A binder for this site on the DUF2383 domain-containing protein from Deinococcus faces two kinds of chemistry: exposed hydrophobic side chains and, beside them, charged groups that are costly to bury without a partner. The structures here are computed, and every statement about binding rests on calculation rather than experiment.

Target sequence: MLTNEQTLDKLQYILGTLKDGEVGYKDAAEHTTDPSIRTLMLEGHQQRSQLVGEIEQHIARLGGAPQERSSVGAALHRTWLNVRDALTGKDDYAVVAEAERGEDAAVENYQDVLKEEGLPADVRSVIESQYTQVKGMHDRVRDLKHTLEANKA

Starting binder: SRTEKAVLRVKAQAKSMSEKKLEMLLDFMGKFFRKSKHKNFTKEQSEEGDDLFEKYVDIVLNSSDDDEEADEEAAAVAAAADALFAQAFAQ

Structure prediction before any mutation:
Amino acid sequence: MLTNEQTLDKLQYILGTLKDGEVGYKDAAEHTTDPSIRTLMLEGHQQRSQLVGEIEQHIARLGGAPQERSSVGAALHRTWLNVRDALTGKDDYAVVAEAERGEDAAVENYQDVLKEEGLPADVRSVIESQYTQVKGMHDRVRDLKHTLEANKA
Amino acid sequence: SRTEKAVLRVKAQAKSMSEKKLEMLLDFMGKFFRKSKHKNFTKEQSEEGDDLFEKYVDIVLNSSDDDEEADEEAAAVAAAADALFAQAFAQ
Repeated sequence: MLTNEQTLDKLQYILGTLKDGEVGYKDAAEHTTDPSIRTLMLEGHQQRSQLVGEIEQHIARLGGAPQERSSVGAALHRTWLNVRDALTGKDDYAVVAEAERGEDAAVENYQDVLKEEGLPADVRSVIESQYTQVKGMHDRVRDLKHTLEANKA
Repeated sequence: SRTEKAVLRVKAQAKSMSEKKLEMLLDFMGKFFRKSKHKNFTKEQSEEGDDLFEKYVDIVLNSSDDDEEADEEAAAVAAAADALFAQAFAQ
């Protein structure tokens, strides 16, 4: 059985994952002119915001508070984002492909947490419910990416 | 850092890069940074991560688009990076 602090650490990991997606979906919605793509990106943003609130409530129940990340990791990530923006176009395929890459990472992060054998049952239940929702959105974004790939031919 | 230098090498070649190479690098590098910013690495794990990152970039930048052996080697390096993240997560 994980300690309270170990459980909070896993919840903070999920919270960071969700906040990254929240920002990513908002950015994607701002960079497309296609109404169908914009609607899906806004749905993803709203889903992430809902899930963030649920994790924050559970962190509070355990006596914790949302934690800030390492400034070194944040600085390196900002360097990458700047280079990524220089490498990619801003067409709809590029927007959706980048969203799908973020969704892949989110799915894997949830899977990593759910592999923890000592995760308390109430926390596991919350994270499993969230995983189903995250996987569903991931699959929709992946399918859209594949449709856009086919149209580029 | 070594990782920053590798990112800058990719940036320098971006306009001459095939679409295949660009997609491979975006997939690997994006995932690497997303996962590494959410984990606390030991010094040894950070050094291994830098080695794997640099190796992946080297393989992709130095390969031709139809080099199946390079594709397999890049996939193996990506899998090793995934294992590193799983290891760091479990600690």

Each step changes the template, meaning the best design so far. Substitutions are always in the binder.

Step 1 combines Phe33Met and His38Tyr in helix 2. The phenylalanine lies against target Leu76, His77 and Trp80, while the histidine touches target Tyr13 and Gly16 and hydrogen-bonds to Asp20. The pair is expected to make little difference, so the template stays. Methionine keeps Leu76 and Trp80, and tyrosine keeps only Tyr13. The contacts do not explain why the losses are tolerated.

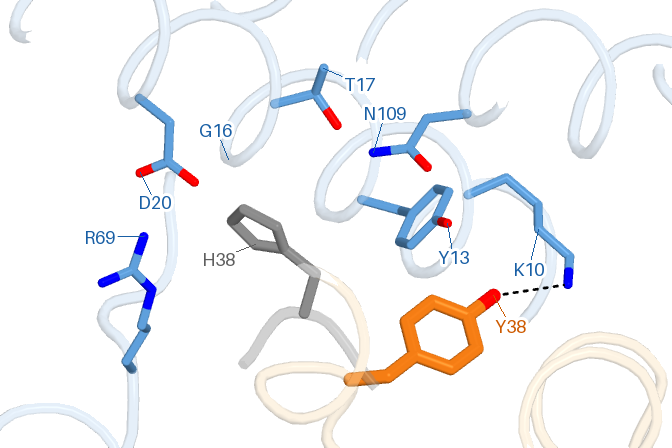
His38Tyr, with the old side chain gray, the new one orange and target residues, including Tyr13, Gly16 and Asp20, blue. Dashes in these pictures mark polar contacts in a single prediction; the text goes by what most predictions agree on, which may be fewer bonds.

Step 2 makes Leu26Gln in helix 2, where leucine meets target Trp80, Thr88 and Arg101. Predicted binding is about the same, and leucine is retained. Glutamine cannot be placed reliably, but the result suggests that hydrophobicity is not essential here.

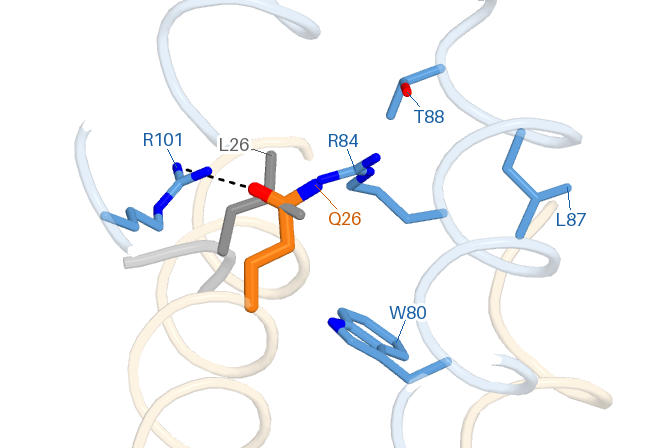
Leu26Gln beside target Trp80, Thr88 and Arg101.

Step 3 pairs Leu22Lys in helix 2 with Asn40Lys in the following loop. The leucine touches target Leu87, and the asparagine has no consistent partner. Together they are expected to help greatly, and both enter the template. Lys22 keeps the Leu87 contact, plausibly through its hydrocarbon stem, while Lys40 lies against target Arg69 despite their like charges. Binder Val7, Val10 and Met17 gain contacts with target Thr79, Val83 and Leu87, respectively. Better overall seating may explain the gain, though neither substitution can be credited alone.

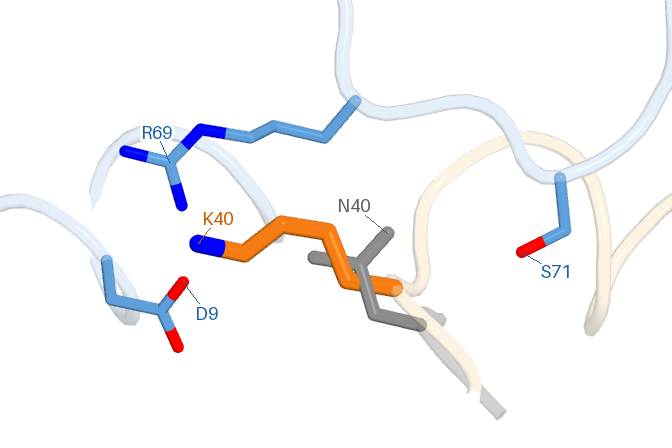
Asn40Lys near target Asp9, Arg69 and Ser71.

Step 4 tries Leu26Phe, with the leucine now resting against target Arg84, Leu87 and Arg101. This is expected to hurt badly. The ring's placement is uncertain, but a rigid aromatic may be too bulky for a spot that accepts leucine or glutamine.

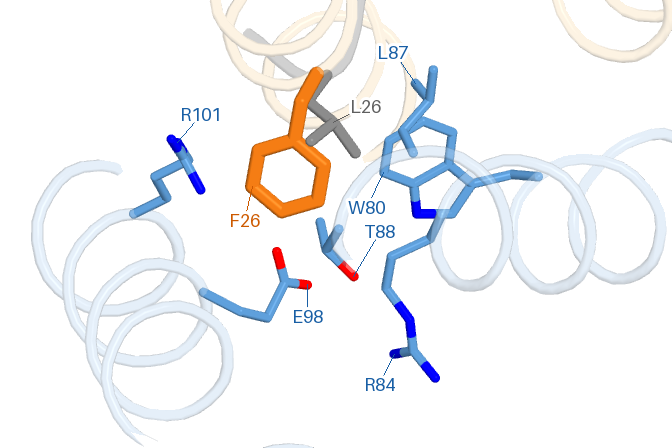
Leu26Phe among target Trp80, Arg84, Leu87 and Arg101.

Step 5 replaces the same leucine through Leu26Trp and adds Lys37Asn. The lysine, late in helix 2, forms a salt bridge with target Asp20, touches His77 and makes backbone hydrogen bonds with Ser70. The combination is expected to hurt severely. Tryptophan reaches target Trp80, Thr88, Glu98 and Arg101, while asparagine trades the lysine's partners for Arg69 and Gly73. Aromatic bulk is again a suspect, although the lost polar contacts may contribute.

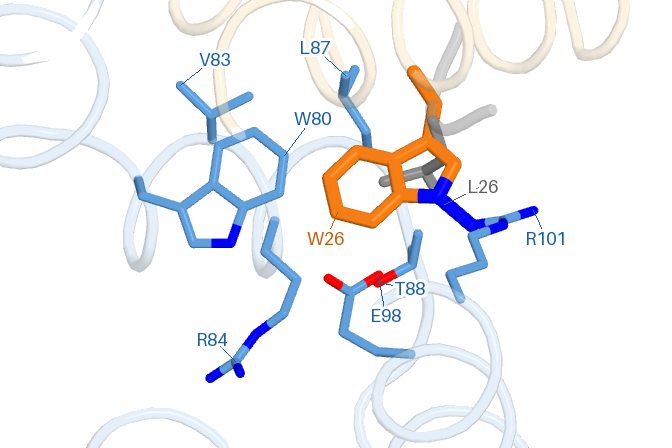
Leu26Trp with target Trp80, Thr88, Glu98 and Arg101.

In step 6, Phe33Leu accompanies Lys40Met. The template's phenylalanine covers target Val72, Leu76 and Trp80, and its lysine touches Arg69. These substitutions are expected to hurt. Leucine retains only Trp80, and methionine finds no lasting partner, so reduced packing at either position could be responsible.

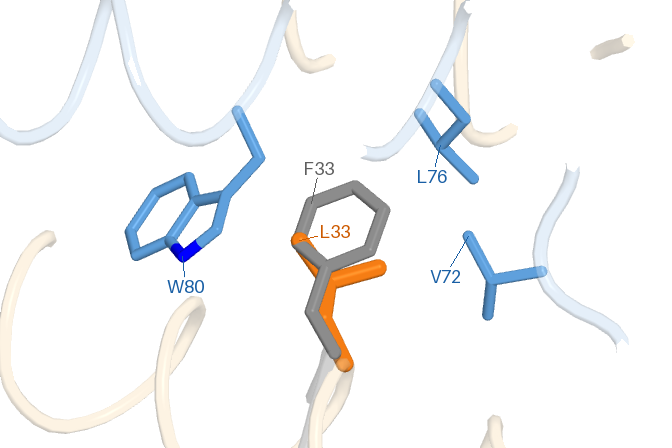
Phe33Leu against target Val72, Leu76 and Trp80.

Step 7 alters the same ring with Phe33Tyr and adds Lys35His in helix 2. That lysine makes salt bridges to target Glu108 and Asp112 and a hydrogen bond to Asn109. The pair is expected to hurt a great deal. Tyrosine contacts target Leu76 and Trp80 and hydrogen-bonds to His77, but histidine only grazes Tyr13, Glu108 and Asn109. Being shorter and mostly neutral, it probably serves the acidic patch poorly, though the tyrosine may share the blame.

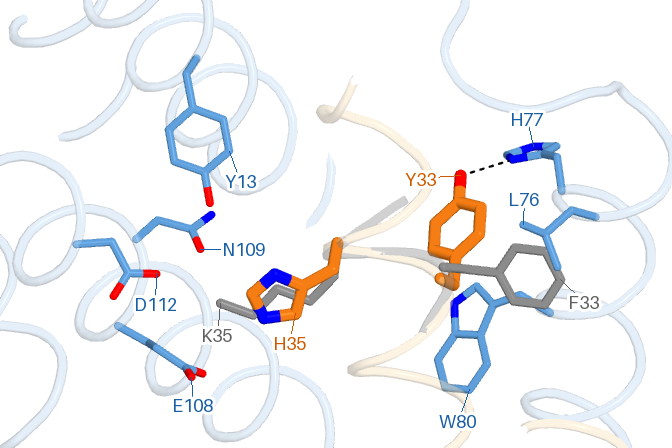
Phe33Tyr and Lys35His with target His77, Trp80, Glu108 and Asp112.

Step 8 repeats Phe33Leu, now with neighboring Arg34Lys. The arginine pairs with target Glu98 and lies along Arg101, Gly102 and Ala105. This too is expected to hurt considerably. Leucine holds target Leu76 and Trp80, while lysine keeps just Glu98 and Gly102. Salt bridges from binder Asp27 to target Arg101 and from binder Lys35 to target Asp112 also disappear. Arginine's broad guanidinium group may supply packing that charge alone cannot replace.

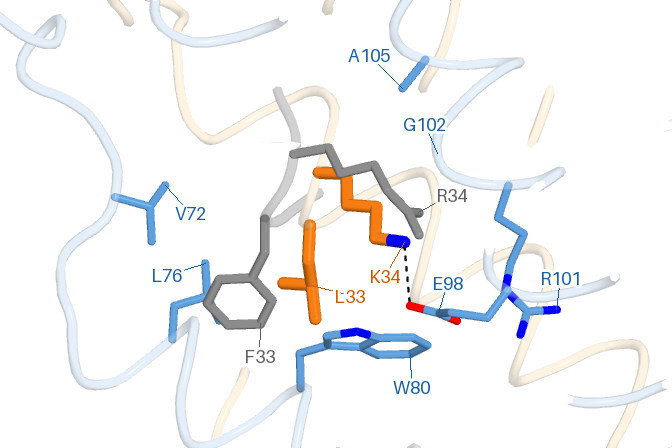
Arg34Lys and Phe33Leu with target Leu76, Trp80, Glu98 and Arg101.

Step 9 tests His38Tyr alone. Here the histidine touches target Tyr13 and hydrogen-bonds to Asp20 and the backbones of Gly16 and Arg69. On this template, the substitution is expected to hurt. Tyrosine still meets Tyr13 and Gly16 but makes none of those hydrogen bonds, a likely cost. The neutral result in step 1 suggests that the penalty depends on the surrounding sequence.

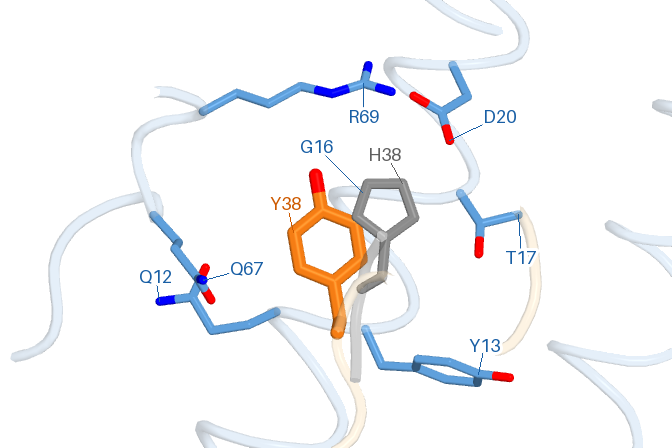
His38Tyr near target Tyr13, Gly16, Asp20 and Arg69.

Step 10 brings Val7Met in helix 1 together with Lys37Tyr. The valine touches target Thr79 and Val83, and the lysine engages Asp20, Ser70 and His77. The pair is expected to help, and both are carried forward. Methionine spans target Leu76, Thr79 and Trp80, whereas tyrosine has no settled contact. The longer, flexible methionine may cover the hydrophobic patch better, but its effect is not isolated.

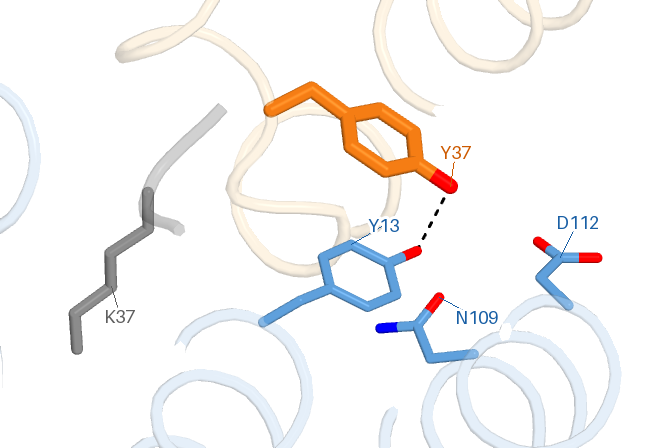
Lys37Tyr with target Tyr13, Asn109 and Asp112, the old binder overlaid on the new pose.

Step 11 couples Val10Met with Leu26Tyr. The helix 1 valine sits on target Val83 and Leu87, and the leucine on Arg84, Leu87 and Arg101. Together they are expected to hurt sharply. Methionine keeps only Val83. Tyrosine contacts target Trp80, Arg84, Thr88 and Arg101 and hydrogen-bonds to Glu98, yet binder Lys35 loses target Asn109 and Asp112. A large ring here may gain local contacts by shifting the helix away from others.

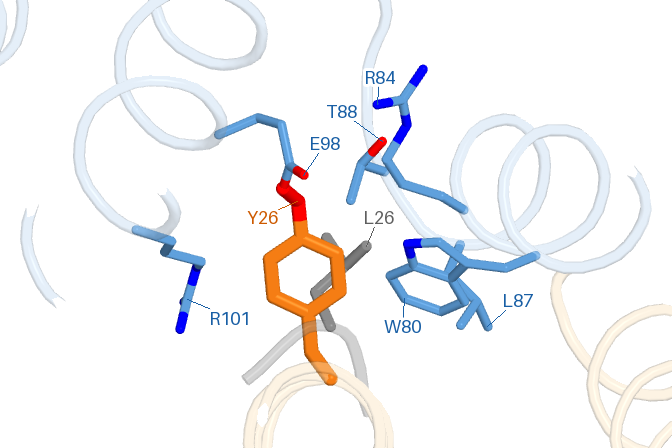
Leu26Tyr among target Trp80, Arg84, Glu98 and Arg101.

Step 12 makes Lys39Leu in the loop, where lysine only brushes target Gln67 and Glu68. It is expected to help and joins the template. Leucine settles against target Tyr13, and binder Tyr37 now hydrogen-bonds to target Arg69 and the Gly73 backbone. Exchanging a little-used charge for nonpolar contact with a ring probably anchors this region.

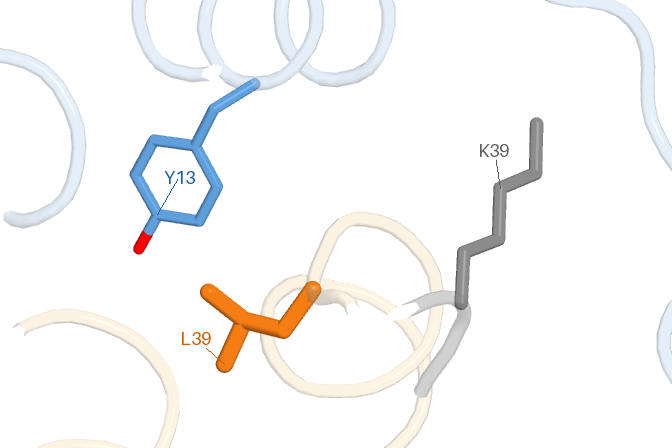
Lys39Leu beside target Tyr13, the old binder overlaid on the new pose.

Step 13 introduces Lys35Leu and His38Gln. The lysine bonds with target Tyr13, Glu108, Asn109 and Asp112, and the histidine with Gly16 and Asp20. The pair is expected to hurt heavily. Leucine touches only Tyr13, while glutamine hydrogen-bonds to target Thr17, Asp20 and Asn109. Since glutamine remains well connected, the lysine's lost salt bridges are the likelier cause, consistent with step 7.

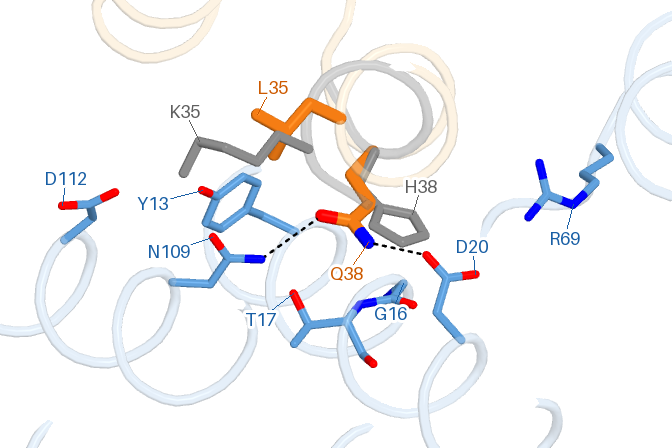
His38Gln and Lys35Leu with target Tyr13, Asp20, Asn109 and Asp112.

Step 14 combines Met7Tyr with the reversal Leu39Lys. The methionine contacts target Leu76, Thr79 and Trp80, and the leucine Tyr13. This is expected to hurt by a wide margin. Tyrosine exchanges Leu76 for target Val83, and lysine has no stable partner. Undoing step 12 probably accounts for some of the loss, and the rigid ring may add to it.

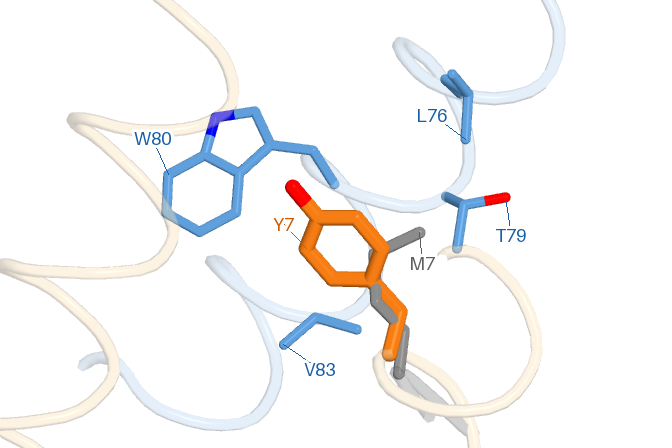
Met7Tyr against target Leu76, Thr79, Trp80 and Val83.

Step 15 pairs His38Tyr with Phe89Ala in helix 4. The histidine still bonds to target Gly16 and Asp20, and the phenylalanine nestles among target Lys10, Tyr13, Asp112 and Val113. The combination is expected to hurt. Tyrosine hydrogen-bonds to target Arg69 and the Gly16 backbone but loses Asp20, and alanine scarcely reaches Lys10. Either loss could explain the result.

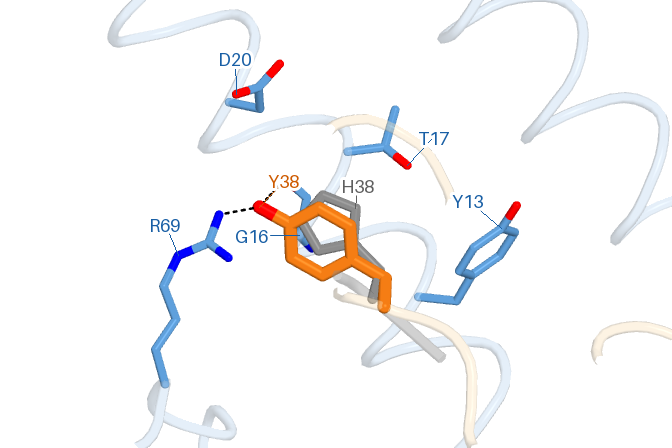
His38Tyr with target Tyr13, Gly16, Asp20 and Arg69.

The best design overall is the step 12 template, carrying Val7Met, Leu22Lys, Lys37Tyr, Lys39Leu and Asn40Lys. Its interface is modelled with confidence, and its predicted binding is far better than that of the start.

Final binder: SRTEKAMLRVKAQAKSMSEKKKEMLLDFMGKFFRKSYHLKFTKEQSEEGDDLFEKYVDIVLNSSDDDEEADEEAAAVAAAADALFAQAFAQ

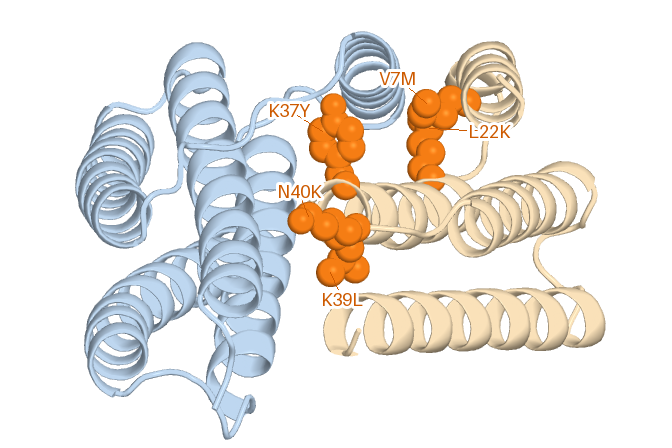
The final complex, with the target pale blue, the binder pale orange and side chains that differ from the start as orange spheres.

Against this target, the predictions favor nonpolar coverage of its Leu76, Trp80, Val83 and Leu87, supplied by binder Met7, Val10, Met29 and Phe33. Alongside that, they favor matched charges: binder Asp27 with target Arg101, binder Arg34 with target Glu98, and binder Lys35 with target Glu108 and Asp112. Binder His38 offers a hydrogen bond to target Asp20, while binder Leu39 and Phe89 provide hydrophobic contact with target Tyr13. Binder Tyr37, Lys22 and Lys40 end up against target Arg69, Leu87 and Asp9, respectively, though each, like Met7, is favored only as part of a pair.

The predictions argue most clearly against an aromatic ring at binder position 26 and, depending on context, tyrosine at 38. Paired substitutions also caution against removing the charge at 35, replacing arginine at 34, or shrinking the rings at 33 and 89.